Substitutions in a minibinder against a DUF1269 protein

The target is a DUF1269 domain-containing protein from Actinomycetes.

Target sequence: MEQQPDLDLVEYVVITLPDLSSTEAVAQALRELVESSHIRILDLVGLVTGADGRYETVEPEQLAGLAALHGVEGEVGGLLSDDDLALACQALPPETSALIVVAEDRWAQLLADAARAGGGRIVGGERIPRHRLERSRRPQEGP

Starting binder sequence: SLTPEEKEEILIHMRILARISIKYMARRFRENNPNGELTPEQRRIIRERLILARRMMREVLAQ

A model of the two together, with the target as the first chain:
Amino acid sequence: MEQQPDLDLVEYVVITLPDLSSTEAVAQALRELVESSHIRILDLVGLVTGADGRYETVEPEQLAGLAALHGVEGEVGGLLSDDDLALACQALPPETSALIVVAEDRWAQLLADAARAGGGRIVGGERIPRHRLERSRRPQEGP
Amino acid sequence: SLTPEEKEEILIHMRILARISIKYMARRFRENNPNGELTPEQRRIIRERLILARRMMREVLAQ
Repeated sequence: MEQQPDLDLVEYVVITLPDLSSTEAVAQALRELVESSHIRILDLVGLVTGADGRYETVEPEQLAGLAALHGVEGEVGGLLSDDDLALACQALPPETSALIVVAEDRWAQLLADAARAGGGRIVGGERIPRHRLERSRRPQEGP
Repeated sequence: SLTPEEKEEILIHMRILARISIKYMARRFRENNPNGELTPEQRRIIRERLILARRMMREVLAQ
């Protein structure tokens, strides 16, 4: 096996929801992405933020819509630490329910392979929140 | 330019992403090794990726 892990094929997604009992549609979408080999789920954690920087985590076994992910094989977990979850909480408003998904982007494997065959590699990418796009529009001329 | 709040959000997510990605890389390296340990070359690769992640975060702070 000659493949090295490619860090840029790992995604970290935070999904806010009205509450964690409302996860069925997201779980179904994740199941479809896994079944079509677009992603592989590496970690999955629920997070409920409270007042004063407090938060609670909810294990995947306790999430609504867990049935849609039933039968997904492989080990899920072990990537998001308590320190990571505390940081994620800081980035969320209080009284927020969120589902955090870590996935390997299997859909990009063909691109990664083609890049290597051409002597290159995928070096990055990120999701840009809408509010950052709106604030980053400024002249390209510079001083 | 980025507001302080925008910088903080970006840096938080960049830090988390870097940590989980490197943890996953180390997991994959260990799984492919007969003794389940990282080789010196694999440790060097991980160190270089950490250095890259720190450089990228410094660039965000400079904006």

All structures and binding outcomes here are computed predictions, with no measurements behind them.

Round 1 changes serine 21 to leucine in the binder's first helix, and predicted binding decreases sharply. Ser21 only grazes target Val10, and the leucine variant cannot be placed reliably on the target. Losing so slight a contact hardly explains the result, but the site may disfavor a branched hydrophobic group. The starting design remains the current lead.

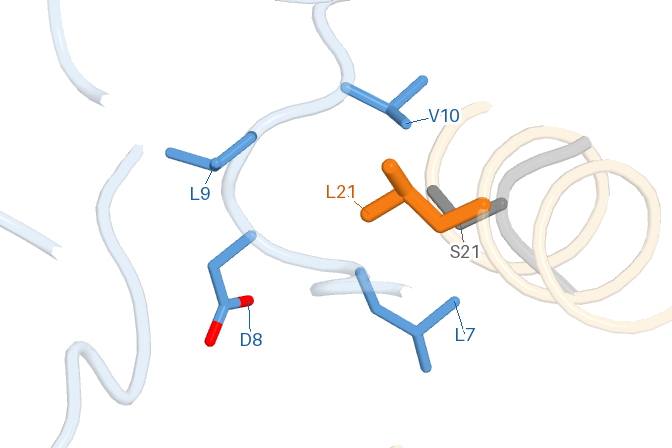
Serine 21 to leucine, overlaid on the earlier pose, with the old side chain gray, the new one orange and target Leu7, Asp8, Leu9 and Val10 blue. Each close-up shows one of several predicted models, with close polar atoms joined by dashes; the description keeps to bonds found in a majority of the models.

Round 2 changes lysine 23 to valine, and modelled binding is severely impaired. Lys23 lies against target Leu79 and hydrogen bonds to its backbone. Valine is short and has no side-chain donor, which may be why no dependable complex emerges. The substitution is dropped.

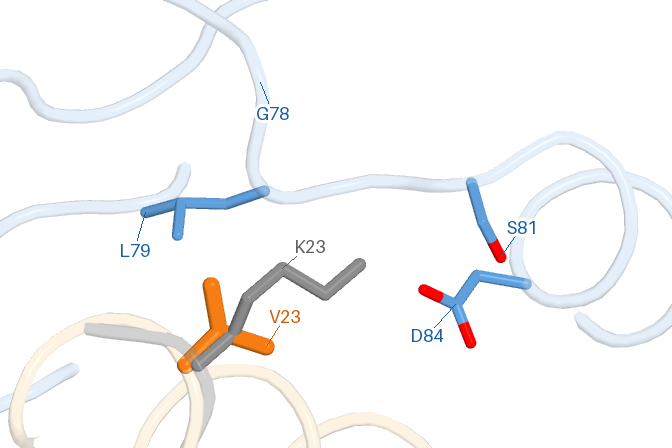
Lysine 23 to valine, overlaid on the earlier pose beside target Leu79, Ser81 and Asp84.

Round 3 combines glutamate 8 to arginine, serine 21 to lysine and lysine 23 to arginine. With these applied, binding is expected to be enhanced. Arg8 hydrogen bonds to the backbone of target Gln90, where Glu8 had no lasting contact, and Lys21 rests against target Leu7 and Val10. Arg23 keeps the interactions with target Leu79, while its broad guanidinium group adds a hydrogen bond to Ser81 and a salt bridge to Asp84. No substitution can be credited alone, and all three enter the current lead.

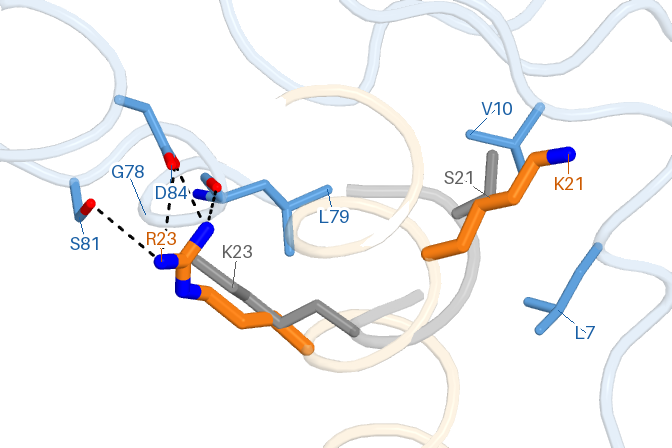
Lysine 23 to arginine and serine 21 to lysine, with target Leu7, Val10, Leu79, Ser81 and Asp84.

Round 4 changes leucine 17 to tyrosine and arginine 19 to tyrosine. The binder's modelled hold is neither tighter nor looser. Tyr17 keeps leucine's contacts with target Glu11 and Tyr12, adding packing and a backbone hydrogen bond at Val10. Tyr19 gives up arginine's hydrogen bond to target Ser81 and salt bridges to Asp83 and Asp84. Gains and losses may cancel, and neither substitution is kept.

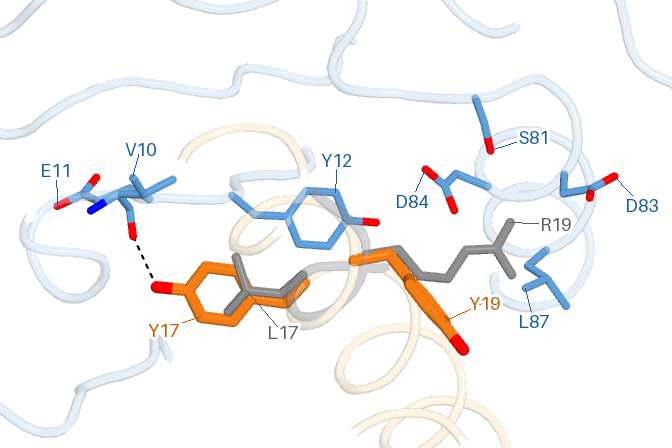
Leucine 17 and arginine 19 to tyrosine, with target Val10, Tyr12, Ser81, Asp83 and Asp84.

Round 5 changes glutamate 9 to isoleucine, and the predicted outcome is a gain of affinity. Either residue only brushes target Ala91, so local contacts explain little, though a nonpolar group may suit that alanine better than a charge. Farther along the helix, binder Arg27 gains a salt bridge to target Glu75. Ile9 joins the current lead.

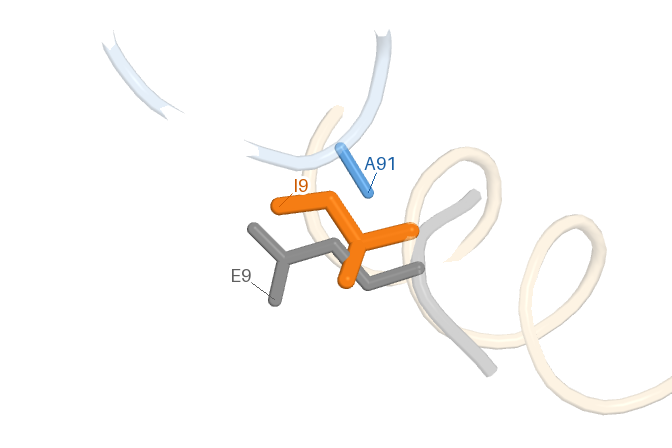
Glutamate 9 to isoleucine, beside target Ala91.

Round 6 changes arginine 28 to tryptophan. Once it is in the sequence, computed affinity is essentially unchanged. Arg28 touches target Pro5 but sits near the like charge of target Arg40. Tryptophan removes that pairing, covers target Gln3, Gln4 and Pro5, and hydrogen bonds to the Gln3 backbone. Binder Arg27 meanwhile loses its bridge to target Glu75, perhaps offsetting this. The current lead stands.

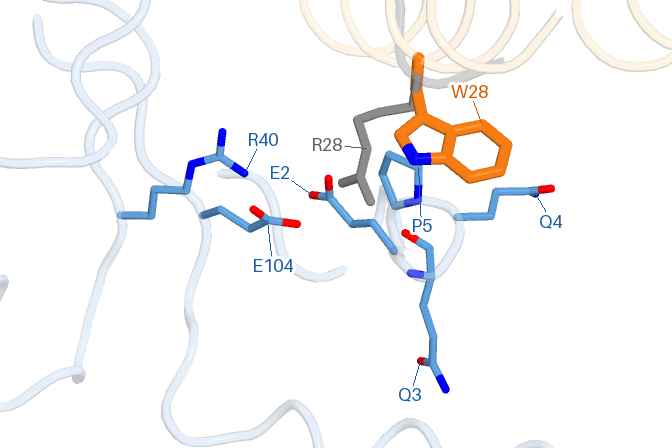
Arginine 28 to tryptophan, with target Gln3, Gln4, Pro5 and Arg40.

Round 7 pairs isoleucine 16 to serine with arginine 27 to tryptophan. The predicted change in binding is a large decrease, with no reliable placement on the target. Ile16 nestles among target Tyr12, Asp84, Leu87 and Ala88, a space that small, polar serine would fill poorly. Arg27 bonds to target Glu75 and the Gly77 backbone, and tryptophan cannot supply its charge. Either loss could be responsible, and both substitutions are discarded.

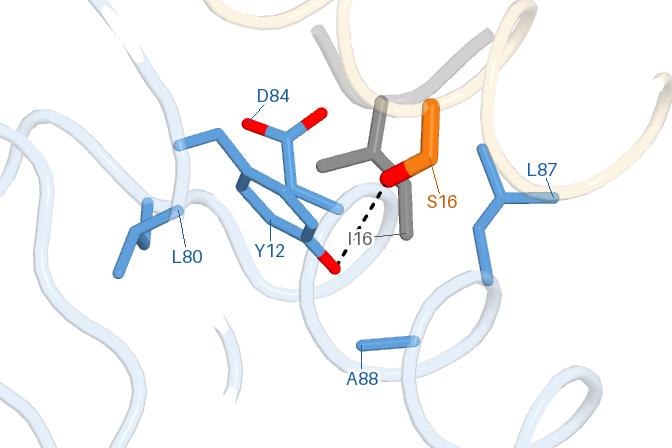
Isoleucine 16 to serine, with target Tyr12, Leu80, Asp84, Leu87 and Ala88.

Round 8 changes glutamate 6 to aspartate, and predicted binding is preserved. Glu6 only skims target Arg132, and the shorter aspartate has no persistent partner, so there seems little to lose. The current lead keeps Glu6.

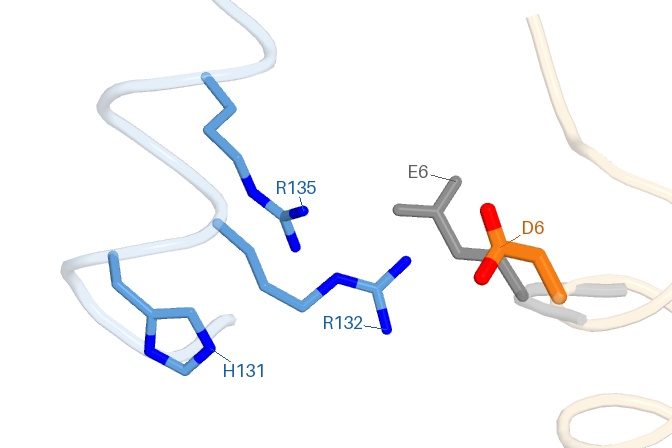
Glutamate 6 to aspartate, with target His131, Arg132 and Arg135.

In round 9, with lysine 21 changed to arginine, binding is expected to be maintained. Both residues lie against target Leu7 and Val10 and hydrogen bond to the Leu7 backbone. Arginine also bonds to the Val10 backbone, apparently without net benefit, and is not adopted.

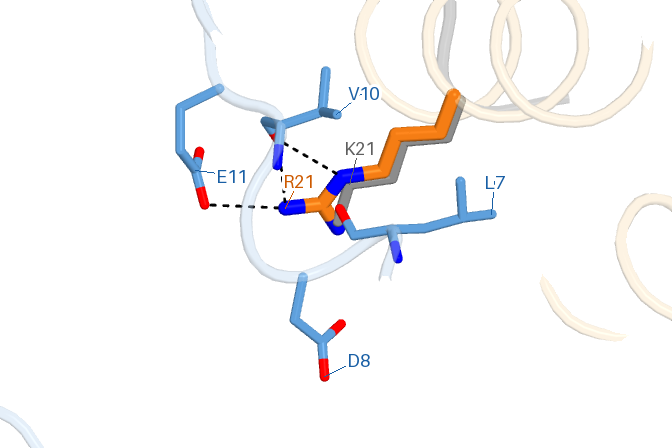
Lysine 21 to arginine, with target Leu7, Asp8, Val10 and Glu11.

Round 10 changes arginine 15 to glutamate, isoleucine 20 to valine and lysine 21 to glutamine. The computed hold stays about as tight. Glu15 largely loses arginine's contact with target Leu87. The smaller Val20 no longer reaches target Tyr12 but still meets Leu79, Leu80 and Val102, while Gln21 keeps lysine's contacts and adds a bond to the target's Val10 backbone. The remaining packing seems sufficient, but the current lead is unchanged.

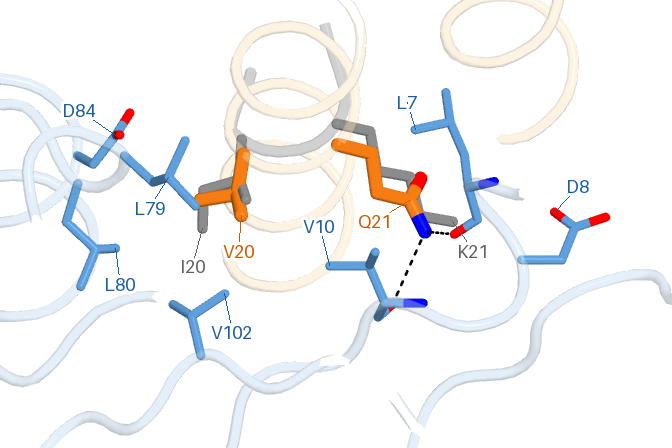
Isoleucine 20 to valine and lysine 21 to glutamine, with target Leu7, Val10, Leu79, Leu80 and Val102.

Round 11 takes lysine 21 to glutamine alone, and the prediction is no appreciable change in affinity. Here glutamine trades lysine's packing and its bond to target Leu7 for a hydrogen bond to the Val10 backbone. A positive charge therefore appears unnecessary at this position. Lys21 stays.

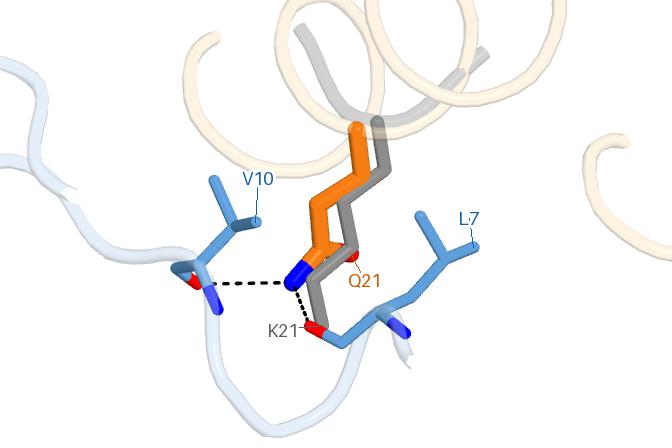
Lysine 21 to glutamine, with target Leu7 and Val10.

Round 12 changes glutamate 6 to aspartate, arginine 27 to glutamate and, in the second helix, arginine 49 to asparagine. Once these are in place, predicted affinity is lower. Asp6 now forms salt bridges to target Arg132 and Arg135, but Asn49 retains little of arginine's contact with target Leu7. Glu27 loses the bonds to target Glu75 and Gly77 and brings a negative charge near that acidic side chain. This reversal is a plausible cause, though it is not isolated. All three are dropped.

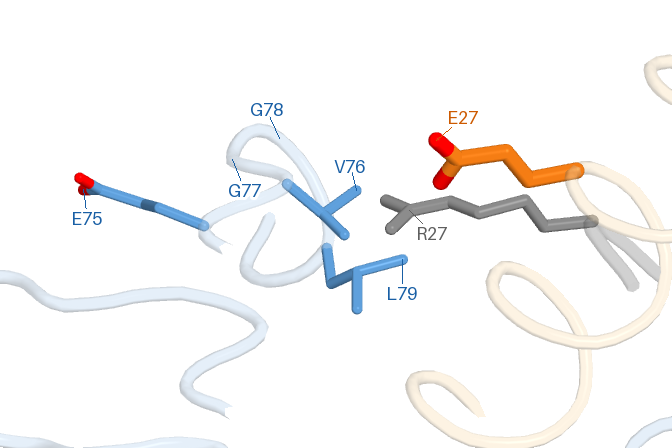
Arginine 27 to glutamate, with target Glu75, Val76, Gly77 and Leu79.

Round 13 changes isoleucine 10 to threonine and leucine 61 to alanine, and computed binding increases. Neither position, in the first and second helix respectively, contacts the target steadily before or after, and binder Lys21 even loses its hydrogen bond to target Leu7. Both substitutions reduce hydrophobic bulk, but the contacts do not explain the gain. The pair enters the current lead.

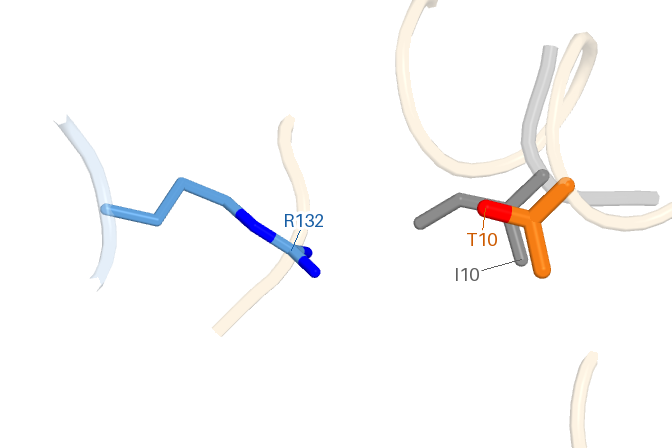
Isoleucine 10 to threonine, with target Arg132.

Round 14 applies arginine 28 to tryptophan to this updated lead, and modelled binding is preserved. The indole again spreads over target Gln3, Gln4 and Pro5 and bonds to the Gln3 backbone. This time binder Arg27 keeps its salt bridge, suggesting that extra contact with this possibly mobile terminal loop is simply worth little. Arg28 stays.

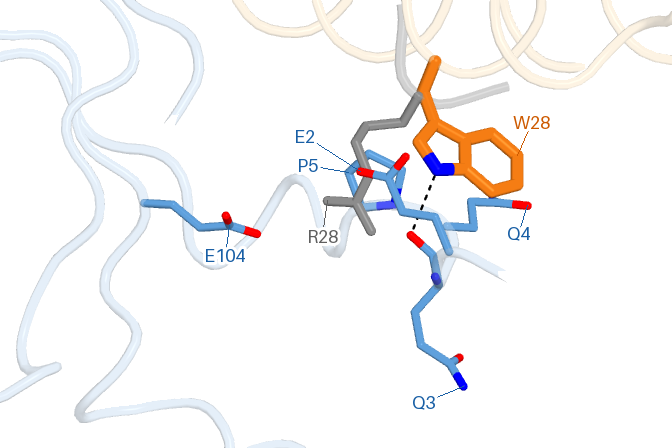
Arginine 28 to tryptophan, with target Gln3, Gln4, Pro5 and Glu104.

In round 15, with asparagine 32 changed to glutamine, binding is expected to hold level. Asn32 has no stable partner, whereas the longer amide reaches the backbone of target Gln3. Another hydrogen bond to this loop seems to add little, and the substitution is not kept.

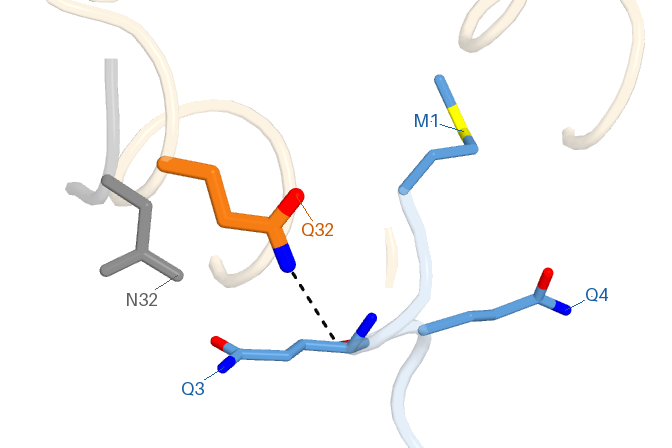
Asparagine 32 to glutamine, with target Met1, Gln3 and Gln4.

Round 16 pairs methionine 25 to leucine with arginine 28 to tryptophan. The predicted hold is neither tighter nor looser. Leu25 keeps methionine's contact with target Leu7 and exchanges Pro5 for Gln4. Trp28 repeats its loop contacts, while binder Arg27 loses target Glu75. Leucine appears an adequate hydrophobic replacement in this combination, but the current lead stands.

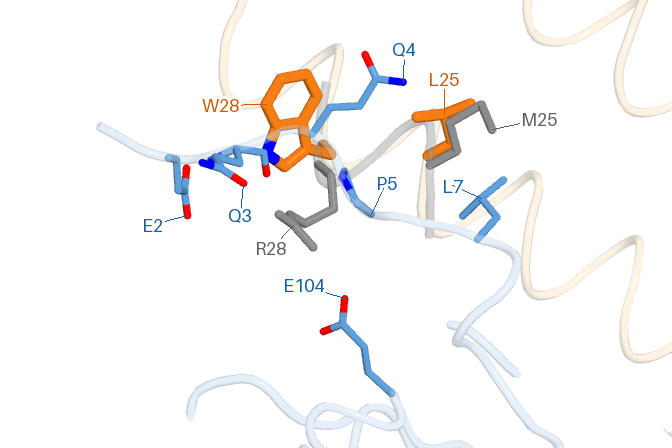
Methionine 25 to leucine and arginine 28 to tryptophan, with target Gln3, Gln4, Pro5 and Leu7.

Round 17 changes tyrosine 24 to glutamine, and the predicted outcome is a loss of affinity. Tyr24 sits against target Val10, Leu42 and Leu79 and hydrogen bonds to Glu104. Glutamine touches only target Leu7 and Leu79, and binder His13 and Ile20 each lose an interaction with target Tyr12. A flexible amide probably cannot replace both the ring's surface and the hydroxyl's reach. Tyr24 is retained.

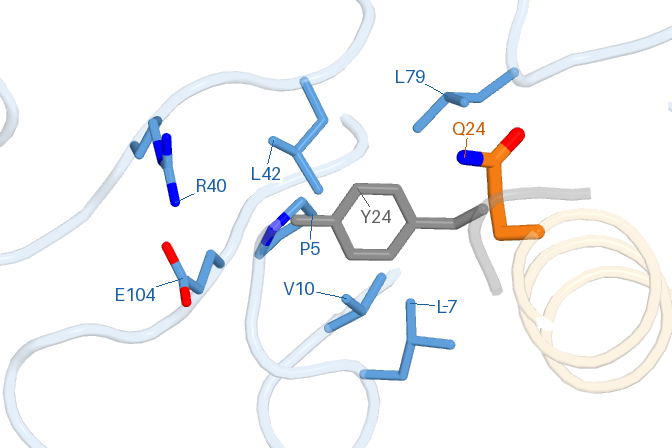
Tyrosine 24 to glutamine, with target Leu7, Val10, Leu42, Leu79 and Glu104.

The best design overall comes from round 13 and is predicted to bind far better than the start. It carries Arg8, Ile9, Thr10, Lys21, Arg23 and Ala61.

Final binder sequence: SLTPEEKRITLIHMRILARIKIRYMARRFRENNPNGELTPEQRRIIRERLILARRMMREVAAQ

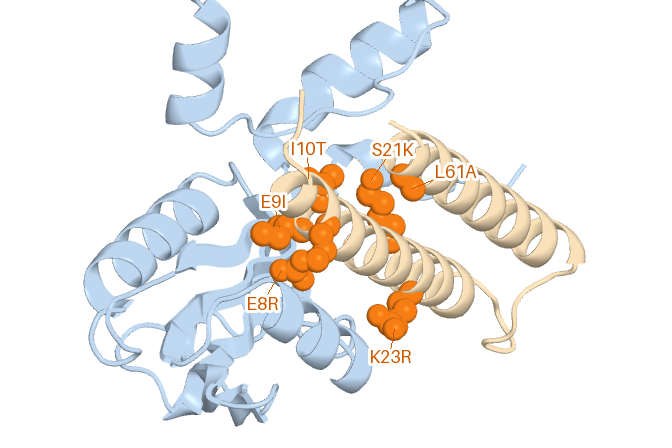
The final complex, with the target pale blue, the binder pale orange and side chains that differ from the start as orange spheres.

The predictions favor a binding helix with a hydrophobic center. Binder Ile12 and Ile16 cover the target helix around Leu87, an aliphatic residue at position 20 meets target Leu79, Leu80 and Val102, and binder His13 engages target Tyr12. Position 24 favors tyrosine, which combines packing with a hydrogen bond to target Glu104.

Beside this center, the predictions favor long, positive side chains at binder positions 23 and 27, which reach target Asp84, Glu75 and the loop backbone between them. Position 21 accepts polar residues, including lysine, arginine and glutamine, and position 9 prefers isoleucine to glutamate. The models argue against leucine at 21, valine at 23 and glutamine at 24. From combined substitutions only, they also caution against a small polar residue at 16 or losing the positive charge at 27. Extra contacts with the target's N-terminal loop bring no clear predicted gain.